The starting design is a nanobody that sits against a PIN domain-containing protein from Halobacteria, using all three of its CDR loops.

The nanobody: QVQLVESGGGLVQAGGSLTLSCVASGRTSSILKMGWFRQAPGKEREFVAAIYTNIDYSNYADSVKGRFTISRDDAKNTVYLQMNSLKPEETAVYYCAAARRPSNNTKTAMFDYWGQGTQVTVSS

The target, which may be one domain of a longer protein: MVVYLDKESLLARLTTNHRSEQKQAVVDRFFELTGQRAYYVTDAYVVAEVVSAFRSQRGAHEALDLYADIKASDMLVQHGSDPWDEGELSTSPRGVMDAAAEFLAQYPKHDVSLQEAILVLQAKRGDDCLFSFDGPLRSLGRACGVSVYPVTEDVYLGS

Structure prediction before any mutation:
Amino acid sequence: MVVYLDKESLLARLTTNHRSEQKQAVVDRFFELTGQRAYYVTDAYVVAEVVSAFRSQRGAHEALDLYADIKASDMLVQHGSDPWDEGELSTSPRGVMDAAAEFLAQYPKHDVSLQEAILVLQAKRGDDCLFSFDGPLRSLGRACGVSVYPVTEDVYLGS
Amino acid sequence: QVQLVESGGGLVQAGGSLTLSCVASGRTSSILKMGWFRQAPGKEREFVAAIYTNIDYSNYADSVKGRFTISRDDAKNTVYLQMNSLKPEETAVYYCAAARRPSNNTKTAMFDYWGQGTQVTVSS
């Protein structure tokens, strides 16, 4: 099983600092049940965004500690290039950013960033899963045929 | 970079068994998935089975489930395909393949390295 994590899900795996106890319980159970059978994957752009946001909110020291935690984890970090052509970040017109922009143009009503579209496109190309609490990102994943977890938003709302 | 060498192909009667081996060499620490494909004459290369290196997960084509078993020996950088109850339509060249990135997608484009293939012939 290959599971892509967005920024909130990455944080929820590594910290407890900004989410409800119900949401954290959903995260903890999912990773417990899948831990022997799954790769957990994110993108270098997600890591960069999360660490930068943490620096703005908590300061440089805590942001560097978070980055060290990501590196020490079992998280696979992809570099945003087309994984089948180059395996690294690409500046070519057929790079992962160009592919994500074309992909996002097919879904103009979904309120997602280019970075979020890169994550979903990689999950789609791999025939993989997305774990996210973000409504627009979950909606994009479902619309393009990506399996989205948790299955229902109701289990983590309210607290 | 990474070289894959298949062995164990040959002639077997229908209903018989055969074990294929694939030895990986070079920068093998970068490999997260290994698998087997086959190509019958006049047909496209098709997925048979895959195994992941760091998790307890294997994947099979529907046509071989319950008859074929993929396994690995990490100390030897070797992947095996045990083929039981072989059918004449399974006559093909069998290719070992490896990927640097994990994916559930079984298309040939998802694999970075390929072996030269080993012939399997199942007689009636």

Numbering runs sequentially along each chain, with no antibody scheme. Leu32 in CDR1 rests on the target's strand residues Tyr39 and Leu76. CDR2 follows the target from Gln36 to Tyr39, while CDR3 reaches across Val2, Tyr39 and Leu76 to Trp84 and a helix end around Gly126.

Every structure and every shift in binding here is a computed prediction, and none has been measured. Each mutant is built on, and compared with, the best design so far, called the working design.

## Position 55

In CDR2, Ile55 lies against the target's Arg37, Ala38 and Tyr39. What does Ile55Lys do?

It ranks better and becomes the working design. Lysine keeps those contacts, hydrogen-bonds to the backbone of the target's Gly35 and Ala38, and forms a salt bridge with its Asp74. The likely advantage is a side chain that can pack along its length and still offer a charged tip to nearby oxygens.

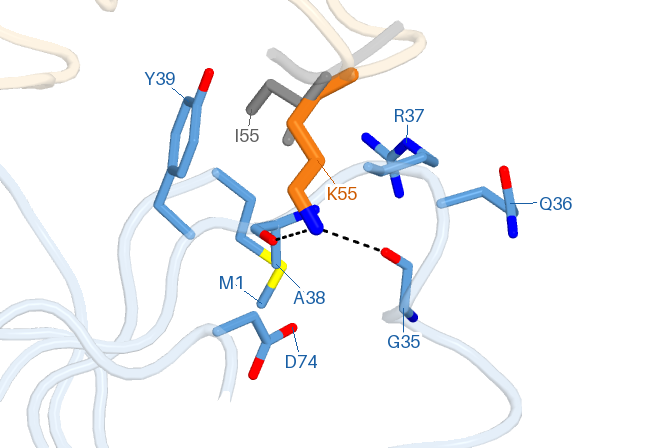
Ile55Lys near Gly35, Ala38 and Asp74, with the old side chain gray, the new one orange and target residues blue. Only one of the repeated predictions is pictured each time, with dashes for its possible hydrogen bonds; the text counts only contacts that most of the models share.

## Position 101

Arg101 in CDR3, which began against the target's Gln78 and Trp84, touches Pro83 in the working design. How does Arg101Gly fare?

The mutant scores far below the working design and is dropped. Its placement on the target becomes uncertain, so there are no new contacts to trust. Glycine removes a long side chain and loosens the backbone, and either could unsettle CDR3.

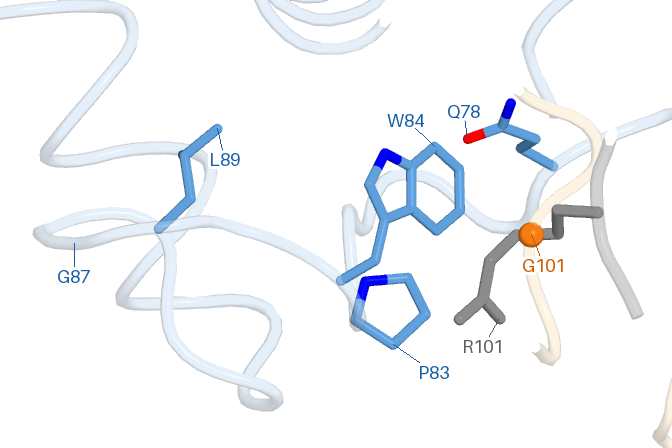
Arg101Gly with the target's Gln78, Pro83 and Trp84.

## Position 57

Tyr57 in CDR2 only grazes the target's Met1 and Arg37. Does Tyr57Trp make a difference?

The change is predicted to be helpful and is carried forward. Tryptophan brushes the same residues just as lightly, so the contacts do not explain the gain.

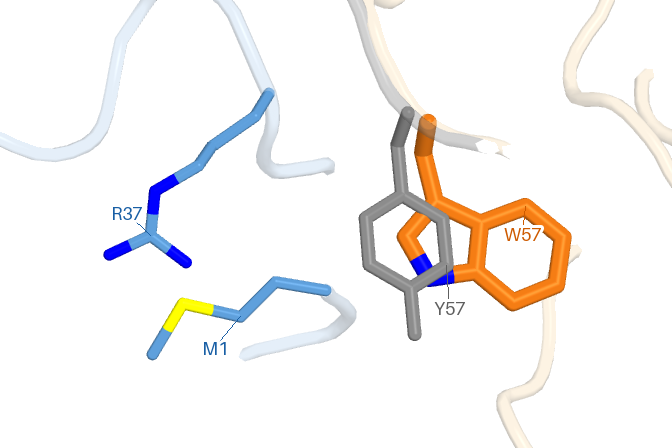
Tyr57Trp beside the target's Met1 and Arg37.

## Glycine at 112

Asp112 in CDR3 has no lasting contact with the target. What follows from Asp112Gly?

The ranking hardly moves, and Asp112 stays. Glycine just skims the target's Asp85 and Glu86. Elsewhere, the binder's Leu32 and Arg101 gain hydrogen bonds while its Asn104 loses contact with the target's Asp127, with no net benefit.

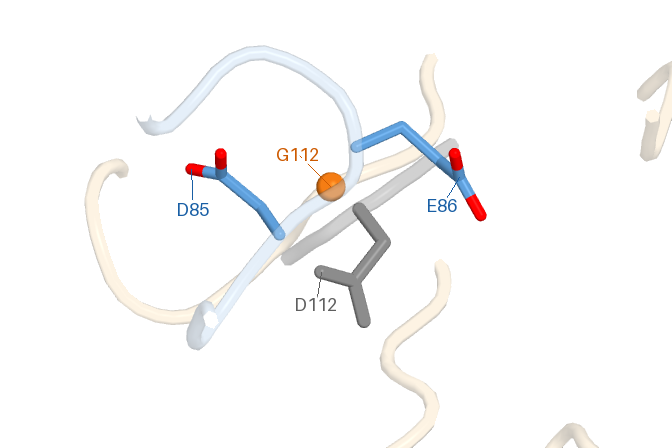
Asp112Gly near the target's Asp85 and Glu86.

## Glutamate at 112

What about Asp112Glu, which lengthens that unengaged side chain and keeps its charge?

It is predicted to be harmless but no improvement, and is not kept. Glutamate finds no steady partner either, suggesting that this position lies outside the interface.

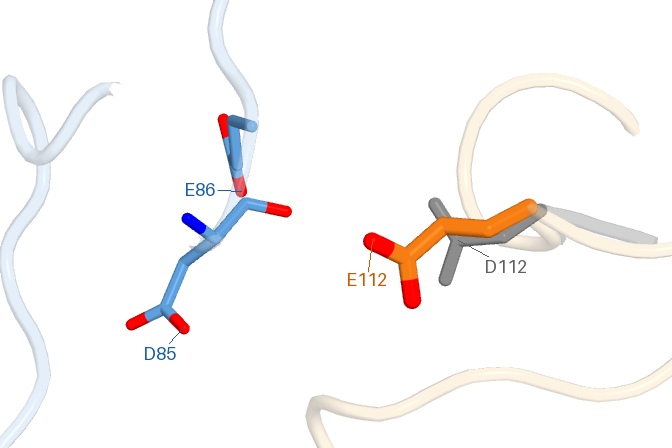
Asp112Glu near the target's Asp85 and Glu86.

## Positions 32 and 55

The binder's Leu32 rests on the target's Tyr39 and Leu76, and its Lys55 bonds to the backbone of Gly35 and Ala38. How does Leu32Lys + Lys55Ile compare?

This pair ranks lower and is set aside. Lys32 keeps leucine's packing partners and bonds to Tyr39 through its backbone, but Ile55 cannot make lysine's hydrogen bonds. The binder's Tyr52 also leaves the target's Met1. The missing bonds are a plausible cause, though this mutant cannot separate the two changes.

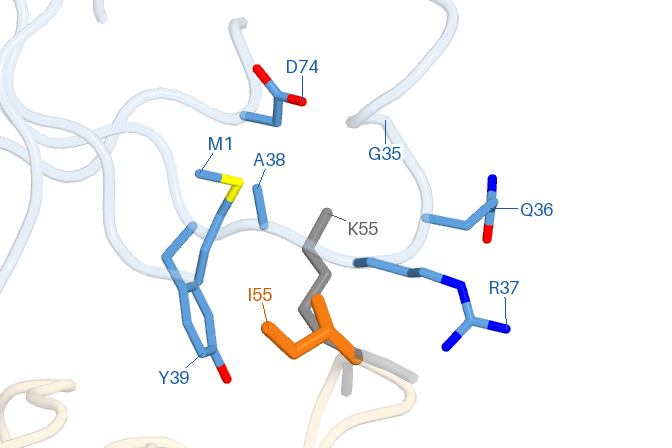
The Lys55Ile change with the target's Gly35, Ala38 and Asp74.

## Positions 56 and 103

Asp56 in CDR2 pairs backbone to backbone with the target's Gln36, and Ser103 in CDR3 sits against its Gly126. What comes of Asp56Gly + Ser103Asn?

Predicted binding is much worse, so neither is kept. Asn103 still touches Gly126, but Gly56 has no steady contact. Nearby, the binder's Tyr52 and Lys55 lose packing while Trp57 settles onto the target's Met1 and Arg37. A more flexible CDR2 may be shifting, although Asn103 could share the blame.

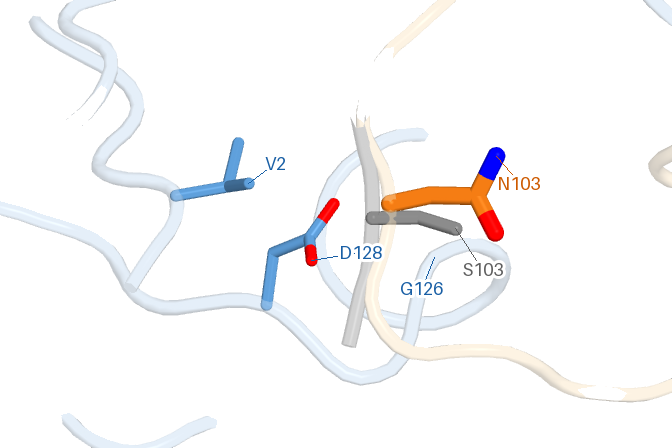
The Ser103Asn change with the target's Val2, Gly126 and Asp128.

## Position 55 on its own

What happens with Lys55Ile alone, replacing the side chain that bonds to the target's Gly35 and Ala38?

It ranks worse, and lysine stays. Isoleucine still packs against the target's Arg37, Ala38 and Tyr39, but the hydrogen bonds are gone, supporting the idea that lysine's tip matters. This change is enough to lower the ranking without Leu32Lys, whose own effect remains unclear.

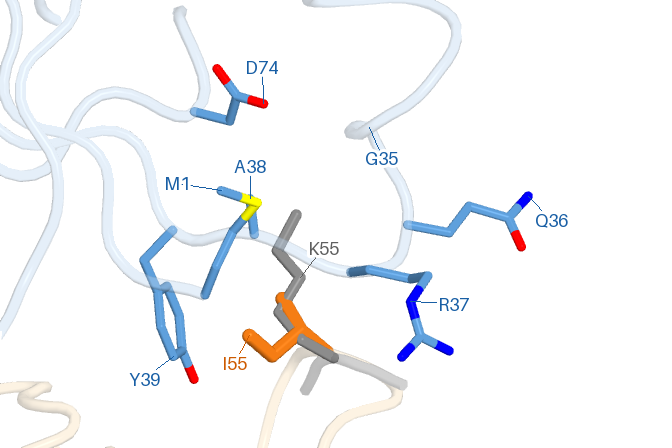
Lys55Ile beside the target's Gly35 to Tyr39 stretch and Asp74.

## Proline at 56

The binder's Asp56 meets the target's Gln36 through a backbone hydrogen bond. How does Asp56Pro affect the design?

The change is predicted to be harmful and is left behind. Proline leans on the target's Gln36 and Arg37, but that bond disappears, as does the one from the binder's Asn54 to Tyr39. Proline has no backbone NH and restricts the loop's shape, either of which could spoil the pairing.

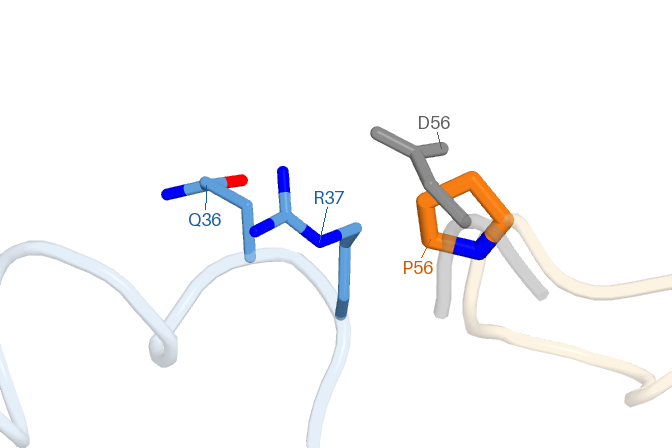
Asp56Pro with the target's Gln36 and Arg37.

## Positions 52 and 54

In CDR2, Tyr52 packs against the target's Met1 and Tyr39, and the backbone of Asn54 bonds to Tyr39. Where does Tyr52Phe + Asn54Lys land?

It scores above the working design, and both changes are adopted. Phe52 adds the target's Val2 to its contacts, while Lys54 keeps the backbone bond and also lies against Tyr39. A ring without a hydroxyl may suit this greasy patch better, but neither change can be credited alone.

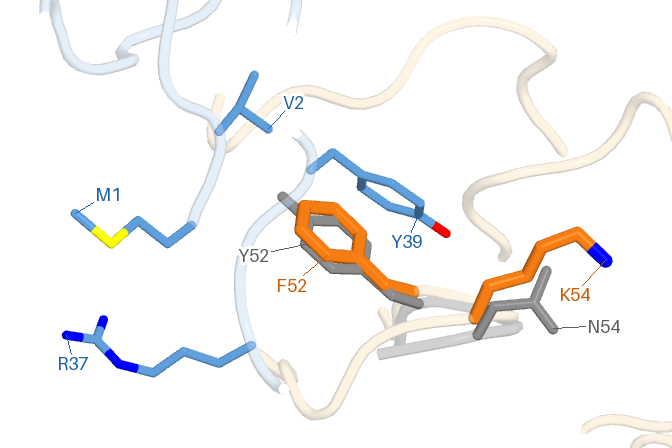
Tyr52Phe + Asn54Lys with the target's Met1, Val2 and Tyr39.

## Positions 52 and 56

The binder's Phe52 now covers the target's Met1, Val2 and Tyr39, while its Asp56 still pairs with Gln36. What is the effect of Phe52Met + Asp56Ser?

The mutant is predicted to bind worse and is dropped. Ser56 preserves the backbone bond, but Met52 touches only Tyr39, and the binder's Trp57 picks up Met1. Poorer coverage of the patch is a likely cost, though losing aspartate may also count.

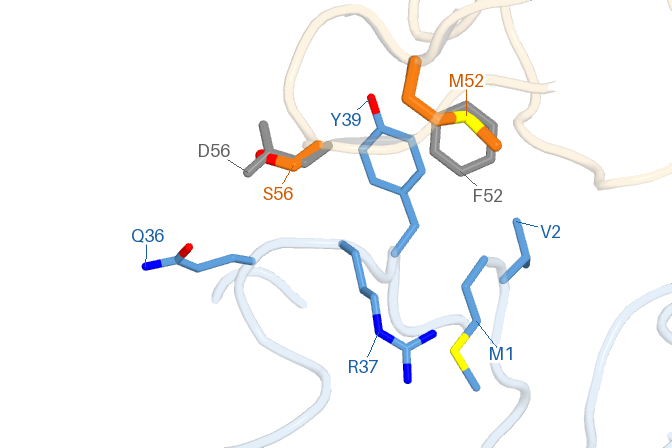
Phe52Met + Asp56Ser with the target's Met1, Val2, Gln36 and Tyr39.

## Position 105

Asn105 in CDR3 meets the end of a target helix, bonding to the backbone of Arg125 with its side chain and to that of Gly126 with its own backbone. What does Asn105Lys bring?

It ranks far lower, so asparagine stays. Lysine still bonds to Arg125 and packs from there to Asp127, but the backbone pairing with Gly126 is lost. The binder's Ser103 also leaves Gly126, and its Asn104 loses a bond to Asp128. The short amide probably holds this turn in a position that lysine cannot.

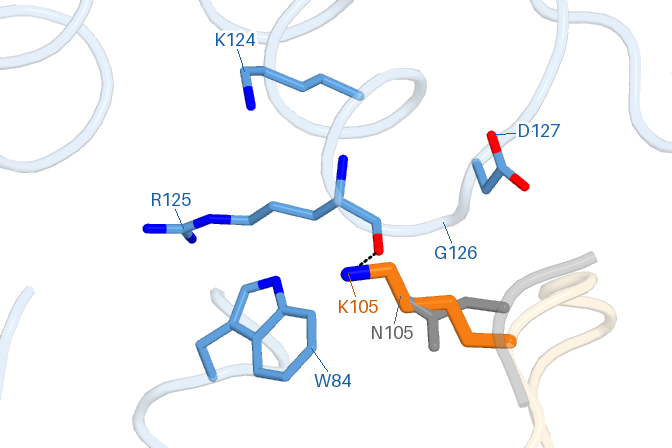
Asn105Lys with the target's Arg125, Gly126 and Asp127.

## Position 102

Pro102 in CDR3 nestles against the target's Val2, Tyr39 and Leu76. How does Pro102Asp turn out?

It scores far below the working design and is discarded. No reliable binding arrangement emerges. Aspartate would put a charge on a hydrophobic surface and remove proline's stiffening of the loop, both plausible penalties.

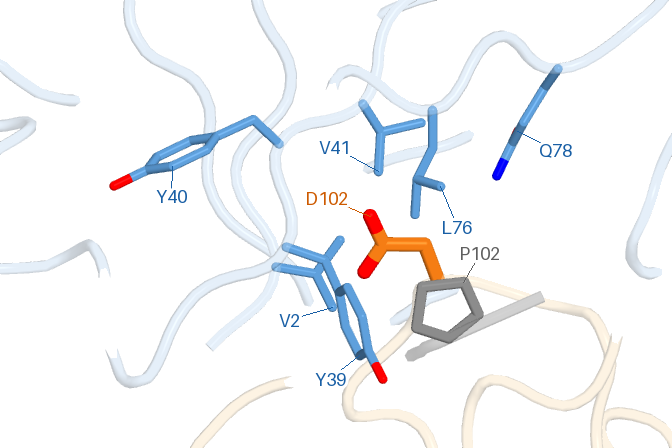
Pro102Asp laid onto the earlier design's pose, with the target's Val2, Tyr39 and Leu76.

## Position 54

The binder's Lys54 lies against the target's Tyr39 and bonds to it through its backbone. Does reversing the charge with Lys54Asp matter?

The two rank about level, and lysine is retained. Aspartate makes the same contacts, so charge seems unimportant here. That hints, without proving it, that Phe52 drove the earlier paired gain.

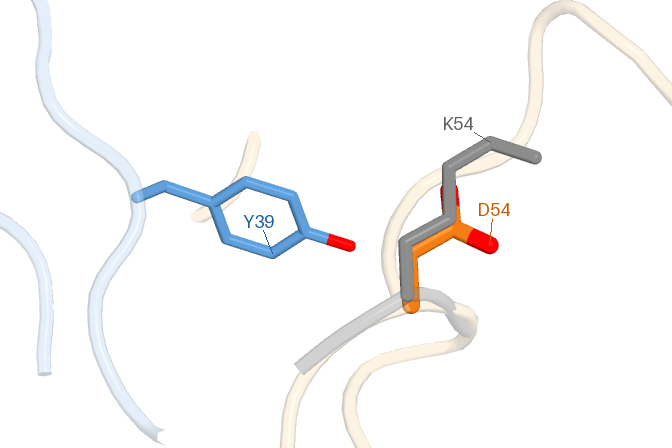
Lys54Asp beside the target's Tyr39.

## Asparagine at 52

What does Phe52Asn do in place of the ring that spans the target's Met1, Val2 and Tyr39?

Predicted binding falls sharply, and Phe52 stays. Asparagine reaches only Tyr39, and the binder's Leu32 loses touch with the target's Leu76. As with methionine, the patch is less well covered, and a small polar group probably suits it poorly.

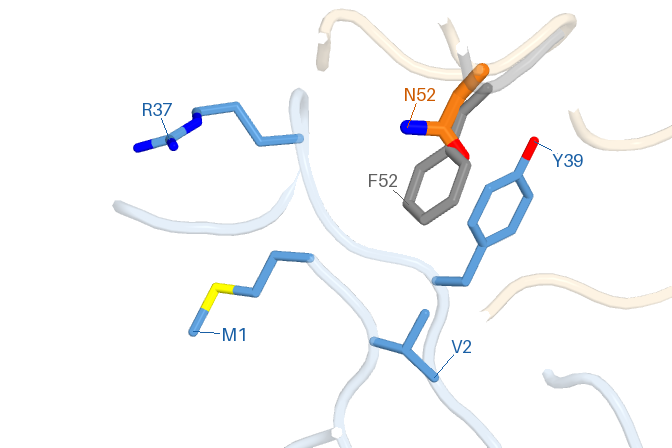
Phe52Asn with the target's Met1, Val2 and Tyr39.

## Positions 56 and 103 again

With the binder's Asp56 paired to the target's Gln36 and its Ser103 against Gly126, how does Asp56Ile + Ser103Tyr perform?

It ranks worse and is not adopted. Ile56 keeps the backbone bond and adds packing on Gln36, and Tyr103 still touches Gly126. The contacts do not account for the decline, nor can it be assigned to either change.

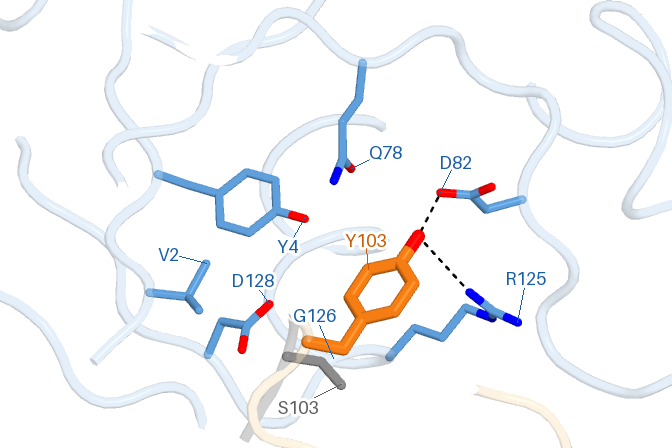
The Ser103Tyr change with the target's Val2, Gly126 and Asp128.

## Position 104

Asn104 in CDR3 bonds through its backbone to the target's Gly126 and Asp128, and through its side chain to the backbone of Asp127. What results from Asn104Tyr?

The mutant ranks far worse and is dropped. Tyrosine keeps the Gly126 and Asp128 bonds but trades the one with Asp127 for a bond and packing at the target's Met1. The binder's Phe52 loses Met1, so the bulky ring may be competing with it.

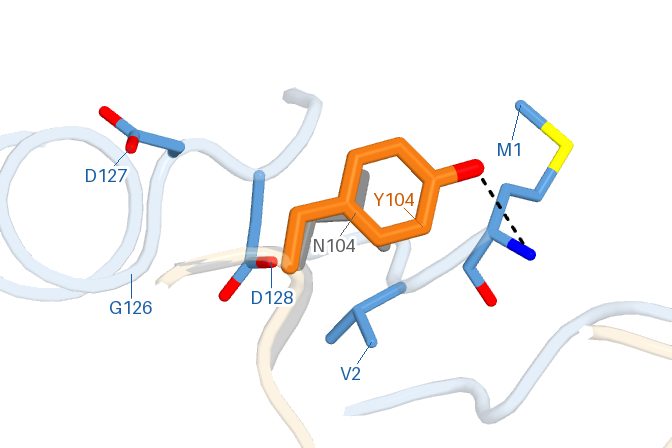
Asn104Tyr with the target's Met1, Gly126, Asp127 and Asp128.

## The resulting design

The best design carries Tyr52Phe + Asn54Lys + Ile55Lys + Tyr57Trp, all in CDR2. It ranks far higher than the start, and its interface is predicted with confidence.

Its sequence: QVQLVESGGGLVQAGGSLTLSCVASGRTSSILKMGWFRQAPGKEREFVAAIFTKKDWSNYADSVKGRFTISRDDAKNTVYLQMNSLKPEETAVYYCAAARRPSNNTKTAMFDYWGQGTQVTVSS

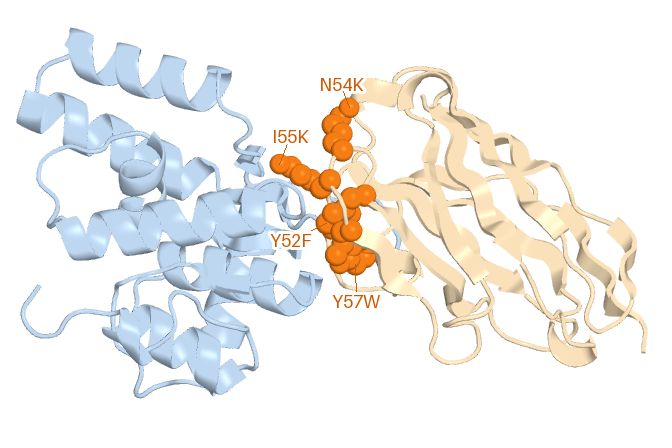
The final complex, with the target pale blue, the binder pale orange and side chains that differ from the start as orange spheres.

## What this target wants

The predictions favor nonpolar cover for the target's Met1, Val2, Tyr39 and Leu76, supplied by the binder's Phe52, Pro102 and Leu32. Asparagine at 52 and aspartate at 102 rank particularly badly.

Beside that patch, they favor hydrogen bonds to the target's backbone. The binder's Lys55 reaches Gly35 and Ala38, with a salt bridge to Asp74 in some models. In CDR3, the compact amides of Asn104 and Asn105 fit the target from Arg125 to Asp128, where tyrosine at 104 and lysine at 105 fare much worse despite adding contacts.

The binder's Asp56 and Ser103 are best left alone, since every mutant altering them ranks lower, though only proline at 56 is tested singly. Arg101, resting on the target's Trp84, should not be cut back to glycine. Tryptophan is favored over tyrosine at binder position 57 for no evident reason, while positions 54 and 112 tolerate the changes tried.